Client: This site on a bacterial PIN domain-containing protein mixes leucines and aromatic rings with acidic and basic side chains, spread over helices and a short loop. How does a nanobody cover the greasy parts while accommodating the charges?

The target is: MRILFDTNVLLDALLARAPHQHNAVRLLDAVETGRLEGCLAATTLTTLAYFLERAYGPAQTRDDLAHLLRRFEVLPVTRQTIEAALGAGWKDFEDAVLHEAARLADADSLVTRNAPDFRAATLSVYTPAELLAALA

The starting nanobody is: QVQLQESGGGLVQAGGSLRLSCAASGSSLSSYFHGWYRQAPGKQRELVAHSYAEDFLDYADSVKGRFTISRDNAKNTVYLQMNSLKPEDTAVYYCNARRRRGPYGFYEYWGQGTQVTVSS

Predicted starting complex, target first:
């Protein structure tokens, strides 16, 4: 099952953002052990770099991004992706881009802690807790 | 291992101010993310403020503009300045510190808490 991770789920784990970090870390461990097939949009990596550099500096950030690339499939964000996201008319453009990157790559679902922000999604949307329960 | 001790809590009237301190020992706080959490009776512990770096701070919506997290590395101490206090700010306030453990995990440390009571 291929799951697109919302950028905030990655930030919750990598920045220990309470109270969300516990479930986020468990999901990343599931990707690490092959229990999930994790996907990231290409734009997620640039957003992670911005925040991780501020928190940890560039050397640690480079190591963290390299580790993610070894474990996650990176989904393209192309002109087609952006045009589709603009046409969808979502309130949050970044969320629309994530959704359209997943849809165009035939991912099965998304995981986000803000499921209401994805109410217009055409893919299945899990919270971290719901996804962990489905893996049990 | 870091040990954390909060101080500065107490009783204050609504609209007043308090400054909480969290003294760390055993390790330098410069190696840690740190934050403040609170727990009101019958409620879950919630984030108040978190610091990832001196210029990278996060606040709960309910305290933005009123509370300020800061630190003094020379004193190995984290502060929470609380202004314009409201009765709903009444809680036990806990200092928290976190340090990376591997690629995804953190070691987490808590103080014993300090009571803040805001009377109307």

Consultant: We can judge that variant by variant, each built on and compared with the best design so far, the reference. All structures and binding verdicts here come from computation, with no measurement behind them. Numbering is sequential along each chain, not an antibody scheme, and mutations are always in the binder.

Client: Take Y52P with F56L, in CDR2. Y52 rests on target L15 and R17, and F56 on target L15, F51, R54 and A55.

Consultant: Predicted affinity rises, and this becomes the reference. P52 keeps L15, while L56 keeps F51 and R54. Some contacts go, but binder H50 gains hydrogen bonds to the target backbone at L15 and A16. Smaller side chains may let CDR2 settle better, though neither mutation can be credited alone.

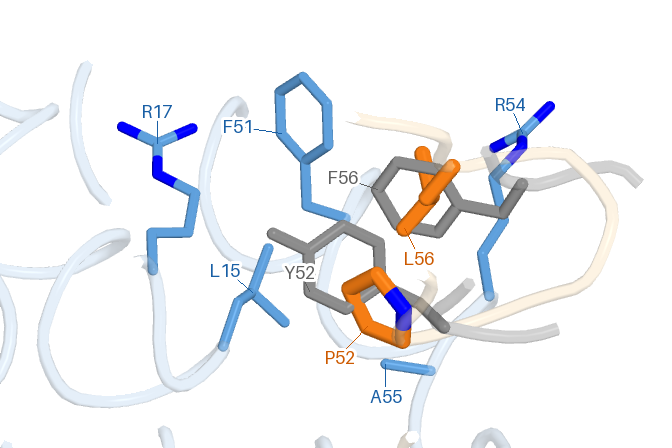
Y52P and F56L near target L15, R17, F51, R54 and A55, with old side chains gray, new ones orange and target residues blue. Dashes in these pictures mark polar contacts in a single prediction; the description keeps to bonds found in a majority of the models.

Client: What about R98K in CDR3? The arginine now only grazes target A16, A18 and Q21.

Consultant: The modelled interaction gets stronger, so K98 is carried forward. It hydrogen-bonds to target Q21 and the backbone of A16. Its compact charged tip probably fits beside this loop more easily than arginine's broad one.

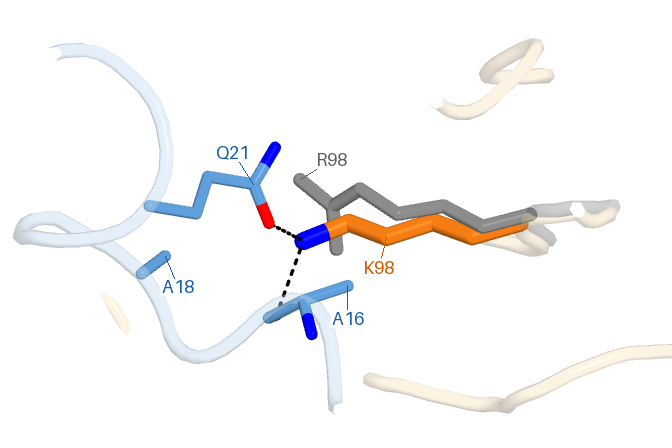
R98K beside target A16, A18 and Q21.

Client: And A53P with R100H? In CDR2, A53 touches target R54. In CDR3, R100 lies against target Y56 and forms a salt bridge with D64.

Consultant: The pair is predicted to be deleterious. Both new residues contact target Y56, but the salt bridge disappears and CDR2 rearranges, taking binder P52 off target L15. Either the lost charge or the shifted loop could be responsible.

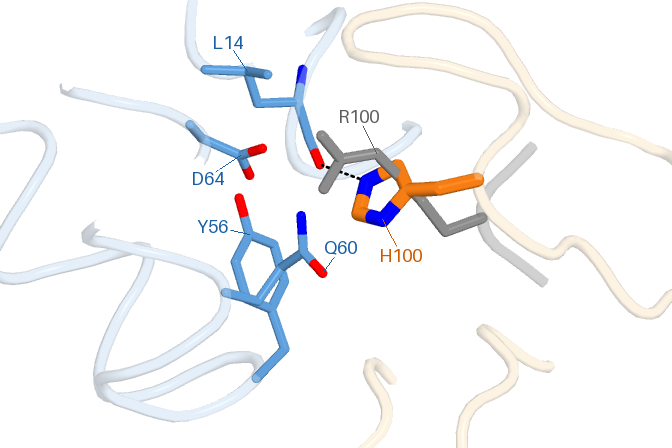
R100H with target L14, Y56, Q60 and D64.

Client: Suppose we combine D58E in CDR2 with P103L in CDR3. D58 hardly reaches target R17, and P103 only brushes target L14, E32 and H67.

Consultant: Predicted affinity holds about level, and the reference stays. E58 forms a salt bridge with R17, and L103 leans on H67. These contacts may be too exposed to water to add much.

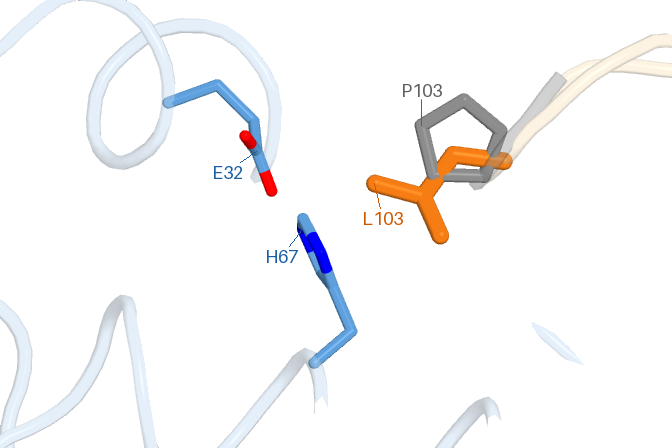
P103L near target E32 and H67.

Client: What if D58E, again replacing that faint contact with target R17, comes with E108D? In CDR3, E108 hydrogen-bonds to target Q21.

Consultant: That is predicted to be neutral and is not kept. The R17 salt bridge forms, but the shorter D108 has no stable partner, and binder K98 also lets go of Q21. Gains and losses may cancel, or all may be minor.

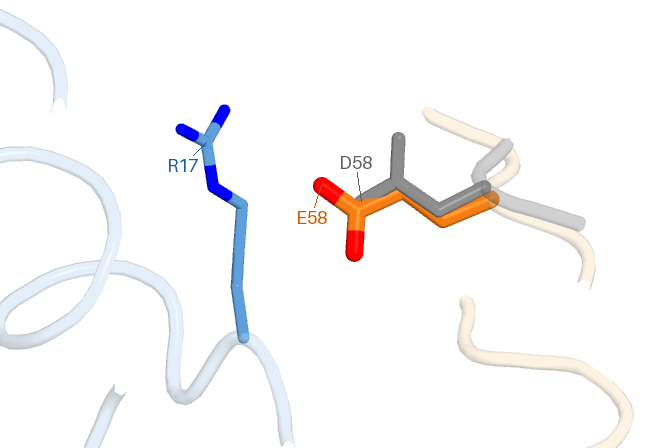
D58E beside target R17.

Client: How does A53E fare, given that the alanine sits against target R54?

Consultant: Predicted affinity falls sharply. Binder E53 makes a salt bridge with R54 and touches target A55, yet binder L56 loses R54 and H50 loses its bond to the target's L15 backbone. The longer side chain seems to gain its charge pair by displacing its neighbours.

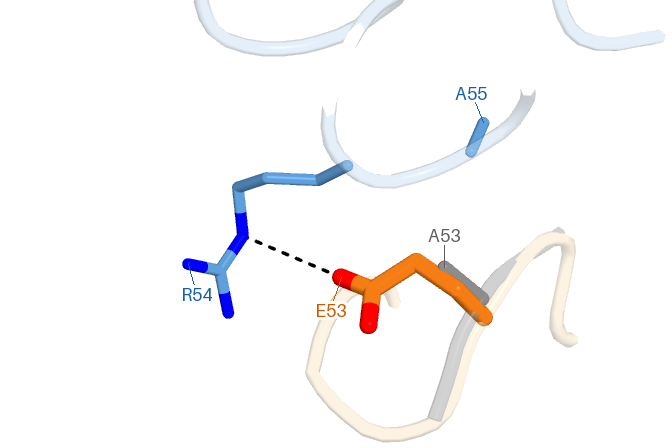
A53E with target R54 and A55.

Client: Consider D58G with R100K. D58 skims target R17, while R100 engages target Y56 and D64.

Consultant: The modelled interaction gets weaker. G58 makes no lasting contact, and K100 keeps both partners while adding target Q60. Binder H50, however, loses both bonds to the target backbone. Glycine may loosen CDR2, but the lysine's share is not separated out.

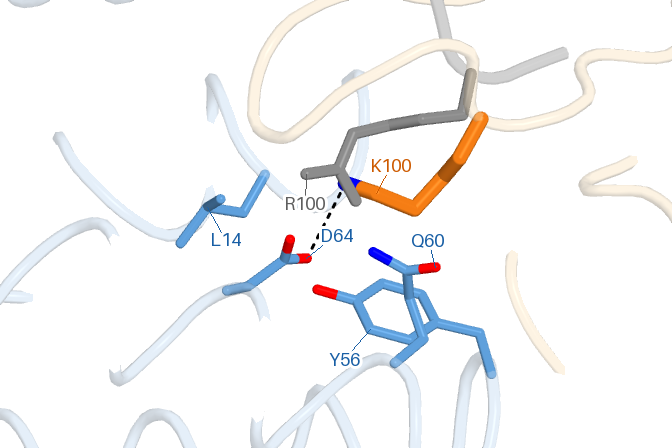
R100K among target L14, Y56, Q60 and D64.

Client: What do D55Y and L56Y do in CDR2? D55 has a salt bridge with target R54, and L56 nestles against target F51 and R54.

Consultant: Together they are predicted to be strongly deleterious. Binder Y55 merely grazes target E53 and R54, and binder Y56 grazes target L15 and R54. The salt bridge and the F51 contact are gone, suggesting that two bulky rings cannot settle here.

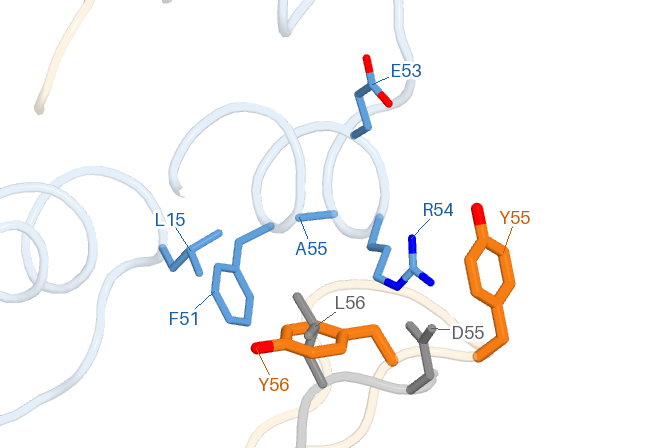
D55Y and L56Y near target L15, F51, E53, R54 and A55.

Client: And L56Y with R100K? The leucine contacts target F51 and R54, the arginine target Y56 and D64.

Consultant: Predicted affinity falls a long way. The new tyrosine touches target L15 and F51 but loses R54, and binder K98 releases target Q21. K100 retains the salt bridge and target Y56, adding Q60. The tyrosine's bulk is a plausible culprit, though the lysine may contribute.

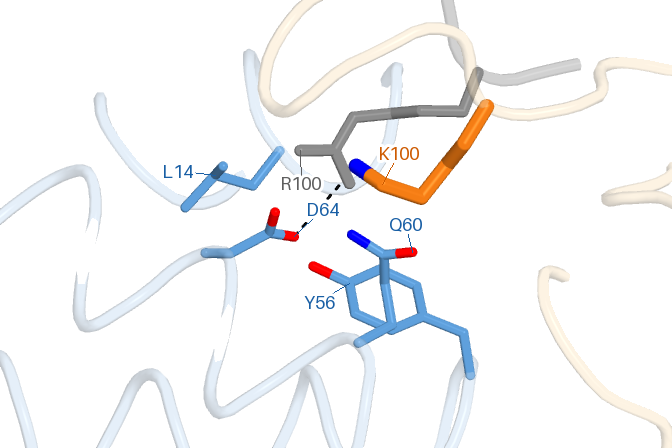
R100K with target L14, Y56, Q60 and D64.

Client: What happens with R100S alone, at the residue spanning target Y56 and D64?

Consultant: The modelled interaction gets weaker. Serine scarcely reaches target Y56 and Q60, the salt bridge vanishes, and binder K98 loses target Q21. This single mutation suggests that arginine's length and charge are useful here.

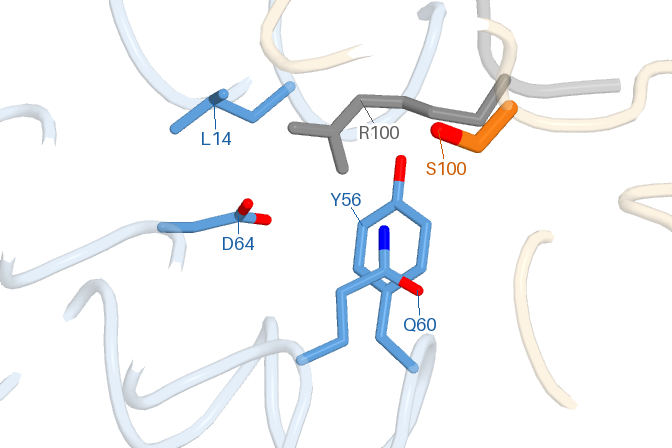
R100S near target L14, Y56, Q60 and D64.

Client: Take P52I with Y104K. P52 touches target L15. In CDR3, Y104 covers target L14, V25, L28 and E32, hydrogen-bonding to E32.

Consultant: Predicted affinity falls steeply. I52 adds target R17 and A55, but binder H50 loses its backbone bonds. K104 finds a salt bridge with target D29 and keeps only V25 of the old partners. That charge pair is probably a poor trade for a ring covering hydrophobic surface, although I52 may also crowd CDR2.

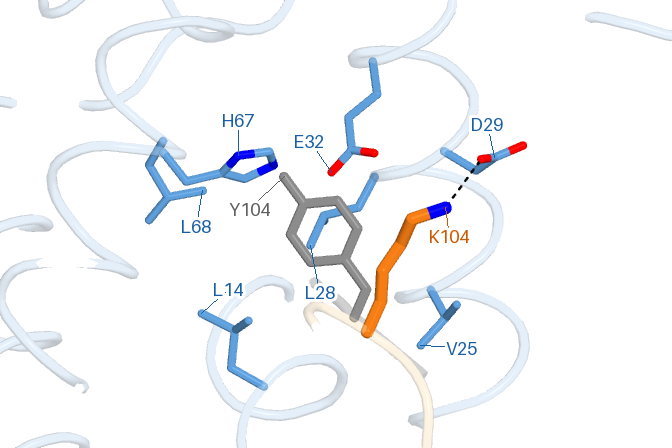
Y104K with target L14, V25, L28, D29, E32, H67 and L68.

Client: How about L56I with R100H? L56 meets target F51 and R54, and R100 meets target Y56 and D64.

Consultant: The modelled interaction gets much weaker. I56 keeps only F51. H100 touches target Y56 and Q60, with a hydrogen bond to D64 replacing the salt bridge. Isoleucine's earlier branching and histidine's largely absent charge could both count.

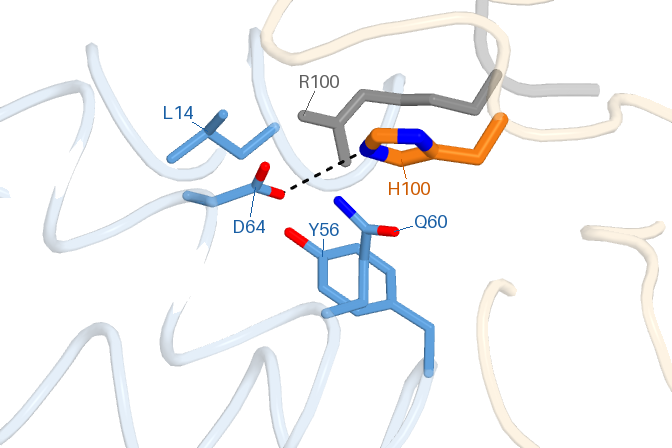
R100H among target L14, Y56, Q60 and D64.

Client: And F106L in CDR3? The phenylalanine lies over target L14 and A16.

Consultant: This one mutation is predicted to be strongly deleterious. Leucine retains A16 but loses L14. Being hydrophobic is apparently not enough, and a broad, flat ring probably fills this space better.

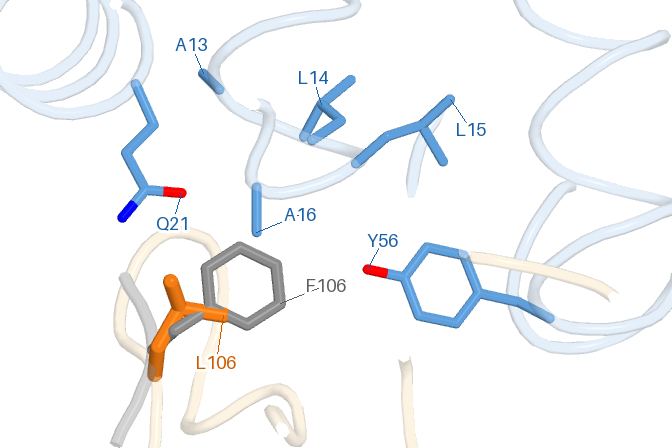
F106L near target A13, L14, L15, A16, Q21 and Y56.

Client: What of L56Y with Y104L? L56 sits on target F51 and R54, while Y104 spans target L14, V25, L28 and E32.

Consultant: Predicted affinity falls heavily, and the binder's placement is too uncertain to describe contacts. Disturbing two separate hydrophobic patches may be the cause, but that is conjecture.

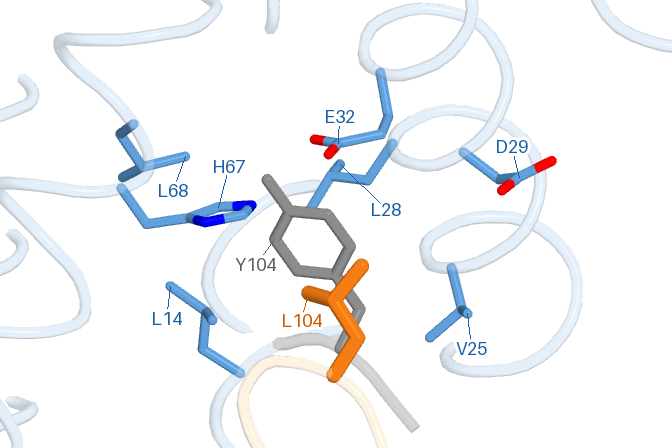
Y104L with target L14, V25, L28, D29, E32, H67 and L68.

Client: Consider F33L with P103R. In CDR1, F33 contacts target L15, A16, A55 and Y56. P103 has only glancing contact with target L14, E32 and H67.

Consultant: The pair is predicted to be beneficial and becomes the reference. L33 keeps target L15 and Y56. R103 rests on target H67 and forms salt bridges with D63 and D64, though it approaches the like-charged R70. Binder H50 loses target A16, and K98 loses Q21. Reaching the acidic pair plausibly outweighs those costs, but neither mutation is tested alone.

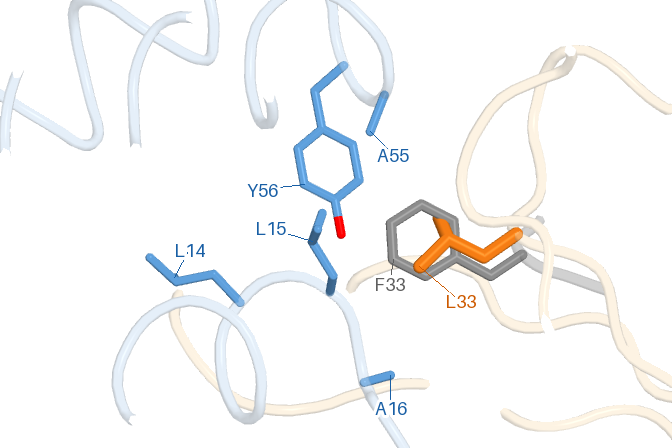
F33L beside target L14, L15, A16, A55 and Y56.

Client: On this reference, what do D58E and E108D do? D58 hardly touches target R17, and E108 now has no steady partner.

Consultant: The modelled interaction is essentially unchanged, so neither is kept. E58 bridges to R17, and D108 stays unengaged. Binder R103 gains a bond to the target backbone at D63, while K98 loses its own at A16. Again, pairing with R17 brings no evident net benefit.

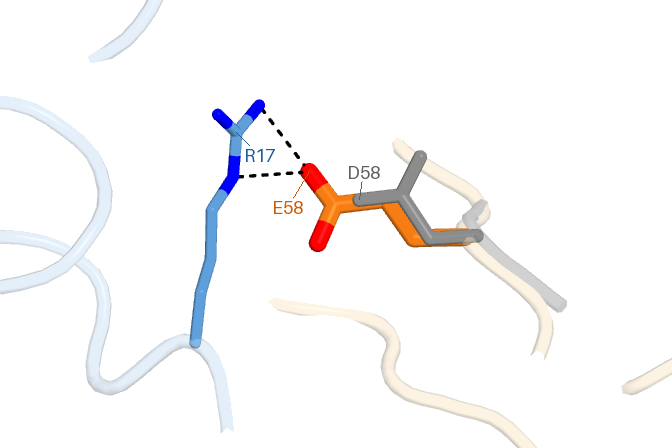
D58E next to target R17.

Client: What about H50I in CDR2? The histidine hydrogen-bonds to the target's L15 backbone and lies against R17.

Consultant: Predicted affinity falls markedly. Isoleucine just brushes L15, and binder P52 slides from L15 to target A55. A hydrocarbon side chain cannot make that hydrogen bond, which probably helps position CDR2.

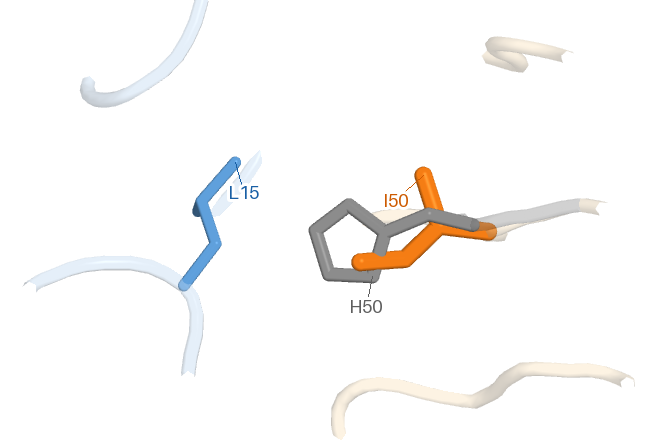
H50I near target L15, with the old binder overlaid on the new pose.

Client: And D55W? The aspartate touches target R54 and forms a salt bridge with it.

Consultant: The modelled interaction gets far weaker. Tryptophan still lies against R54, but the salt bridge is gone. In line with the tyrosine variant, a ring seems a poor substitute for negative charge here.

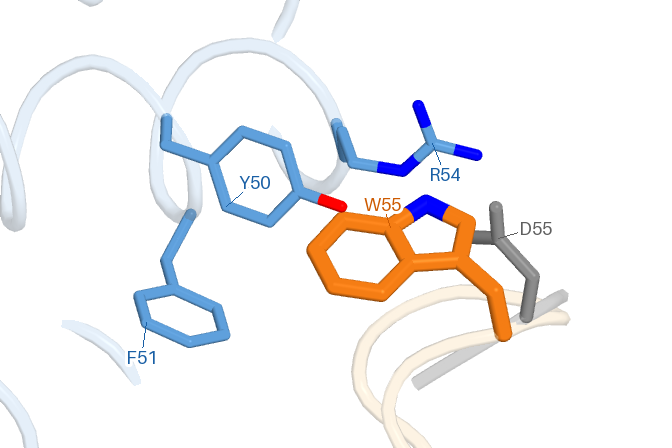
D55W with target Y50, F51 and R54.

Client: Which design comes out best overall?

Consultant: The one carrying F33L, Y52P, F56L, R98K and P103R. Its predicted affinity is far above the starting design's, and its interface is modelled with confidence.

Its sequence is: QVQLQESGGGLVQAGGSLRLSCAASGSSLSSYLHGWYRQAPGKQRELVAHSPAEDLLDYADSVKGRFTISRDNAKNTVYLQMNSLKPEDTAVYYCNAKRRRGRYGFYEYWGQGTQVTVSS

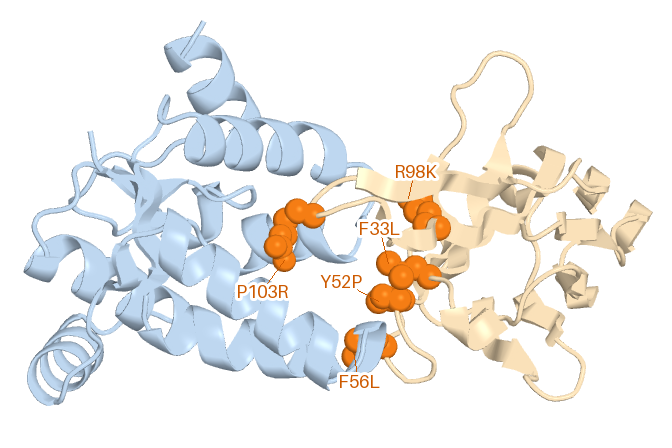
The final complex, with the target pale blue, the binder pale orange and side chains that differ from the start as orange spheres.

Client: So what does this target want from a binder?

Consultant: The predictions favor hydrophobic contacts of the right shape. Binder L33 and P52 cover target L15, and L56 meets target F51 and R54. In CDR3, rings are favored: Y104 over target L14, V25 and L28, and F106 by target A16. The evidence is cleanest for F106, since the other positions changed only in pairs.

They also favor hydrogen bonds to the target backbone, from binder H50 to L15 and K98 to A16. For charge, they favor binder D55 opposite target R54, and arginines at binder 100 and 103 facing the target's acidic D63 and D64 patch.

What they disfavor is tyrosine or isoleucine at binder 56, rings at 55, glutamate at 53, and losing H50 or the CDR3 rings. A new salt bridge alone is no guarantee: the one to target R17 brings no predicted net gain, and others coincide with large predicted losses when neighbouring contacts give way.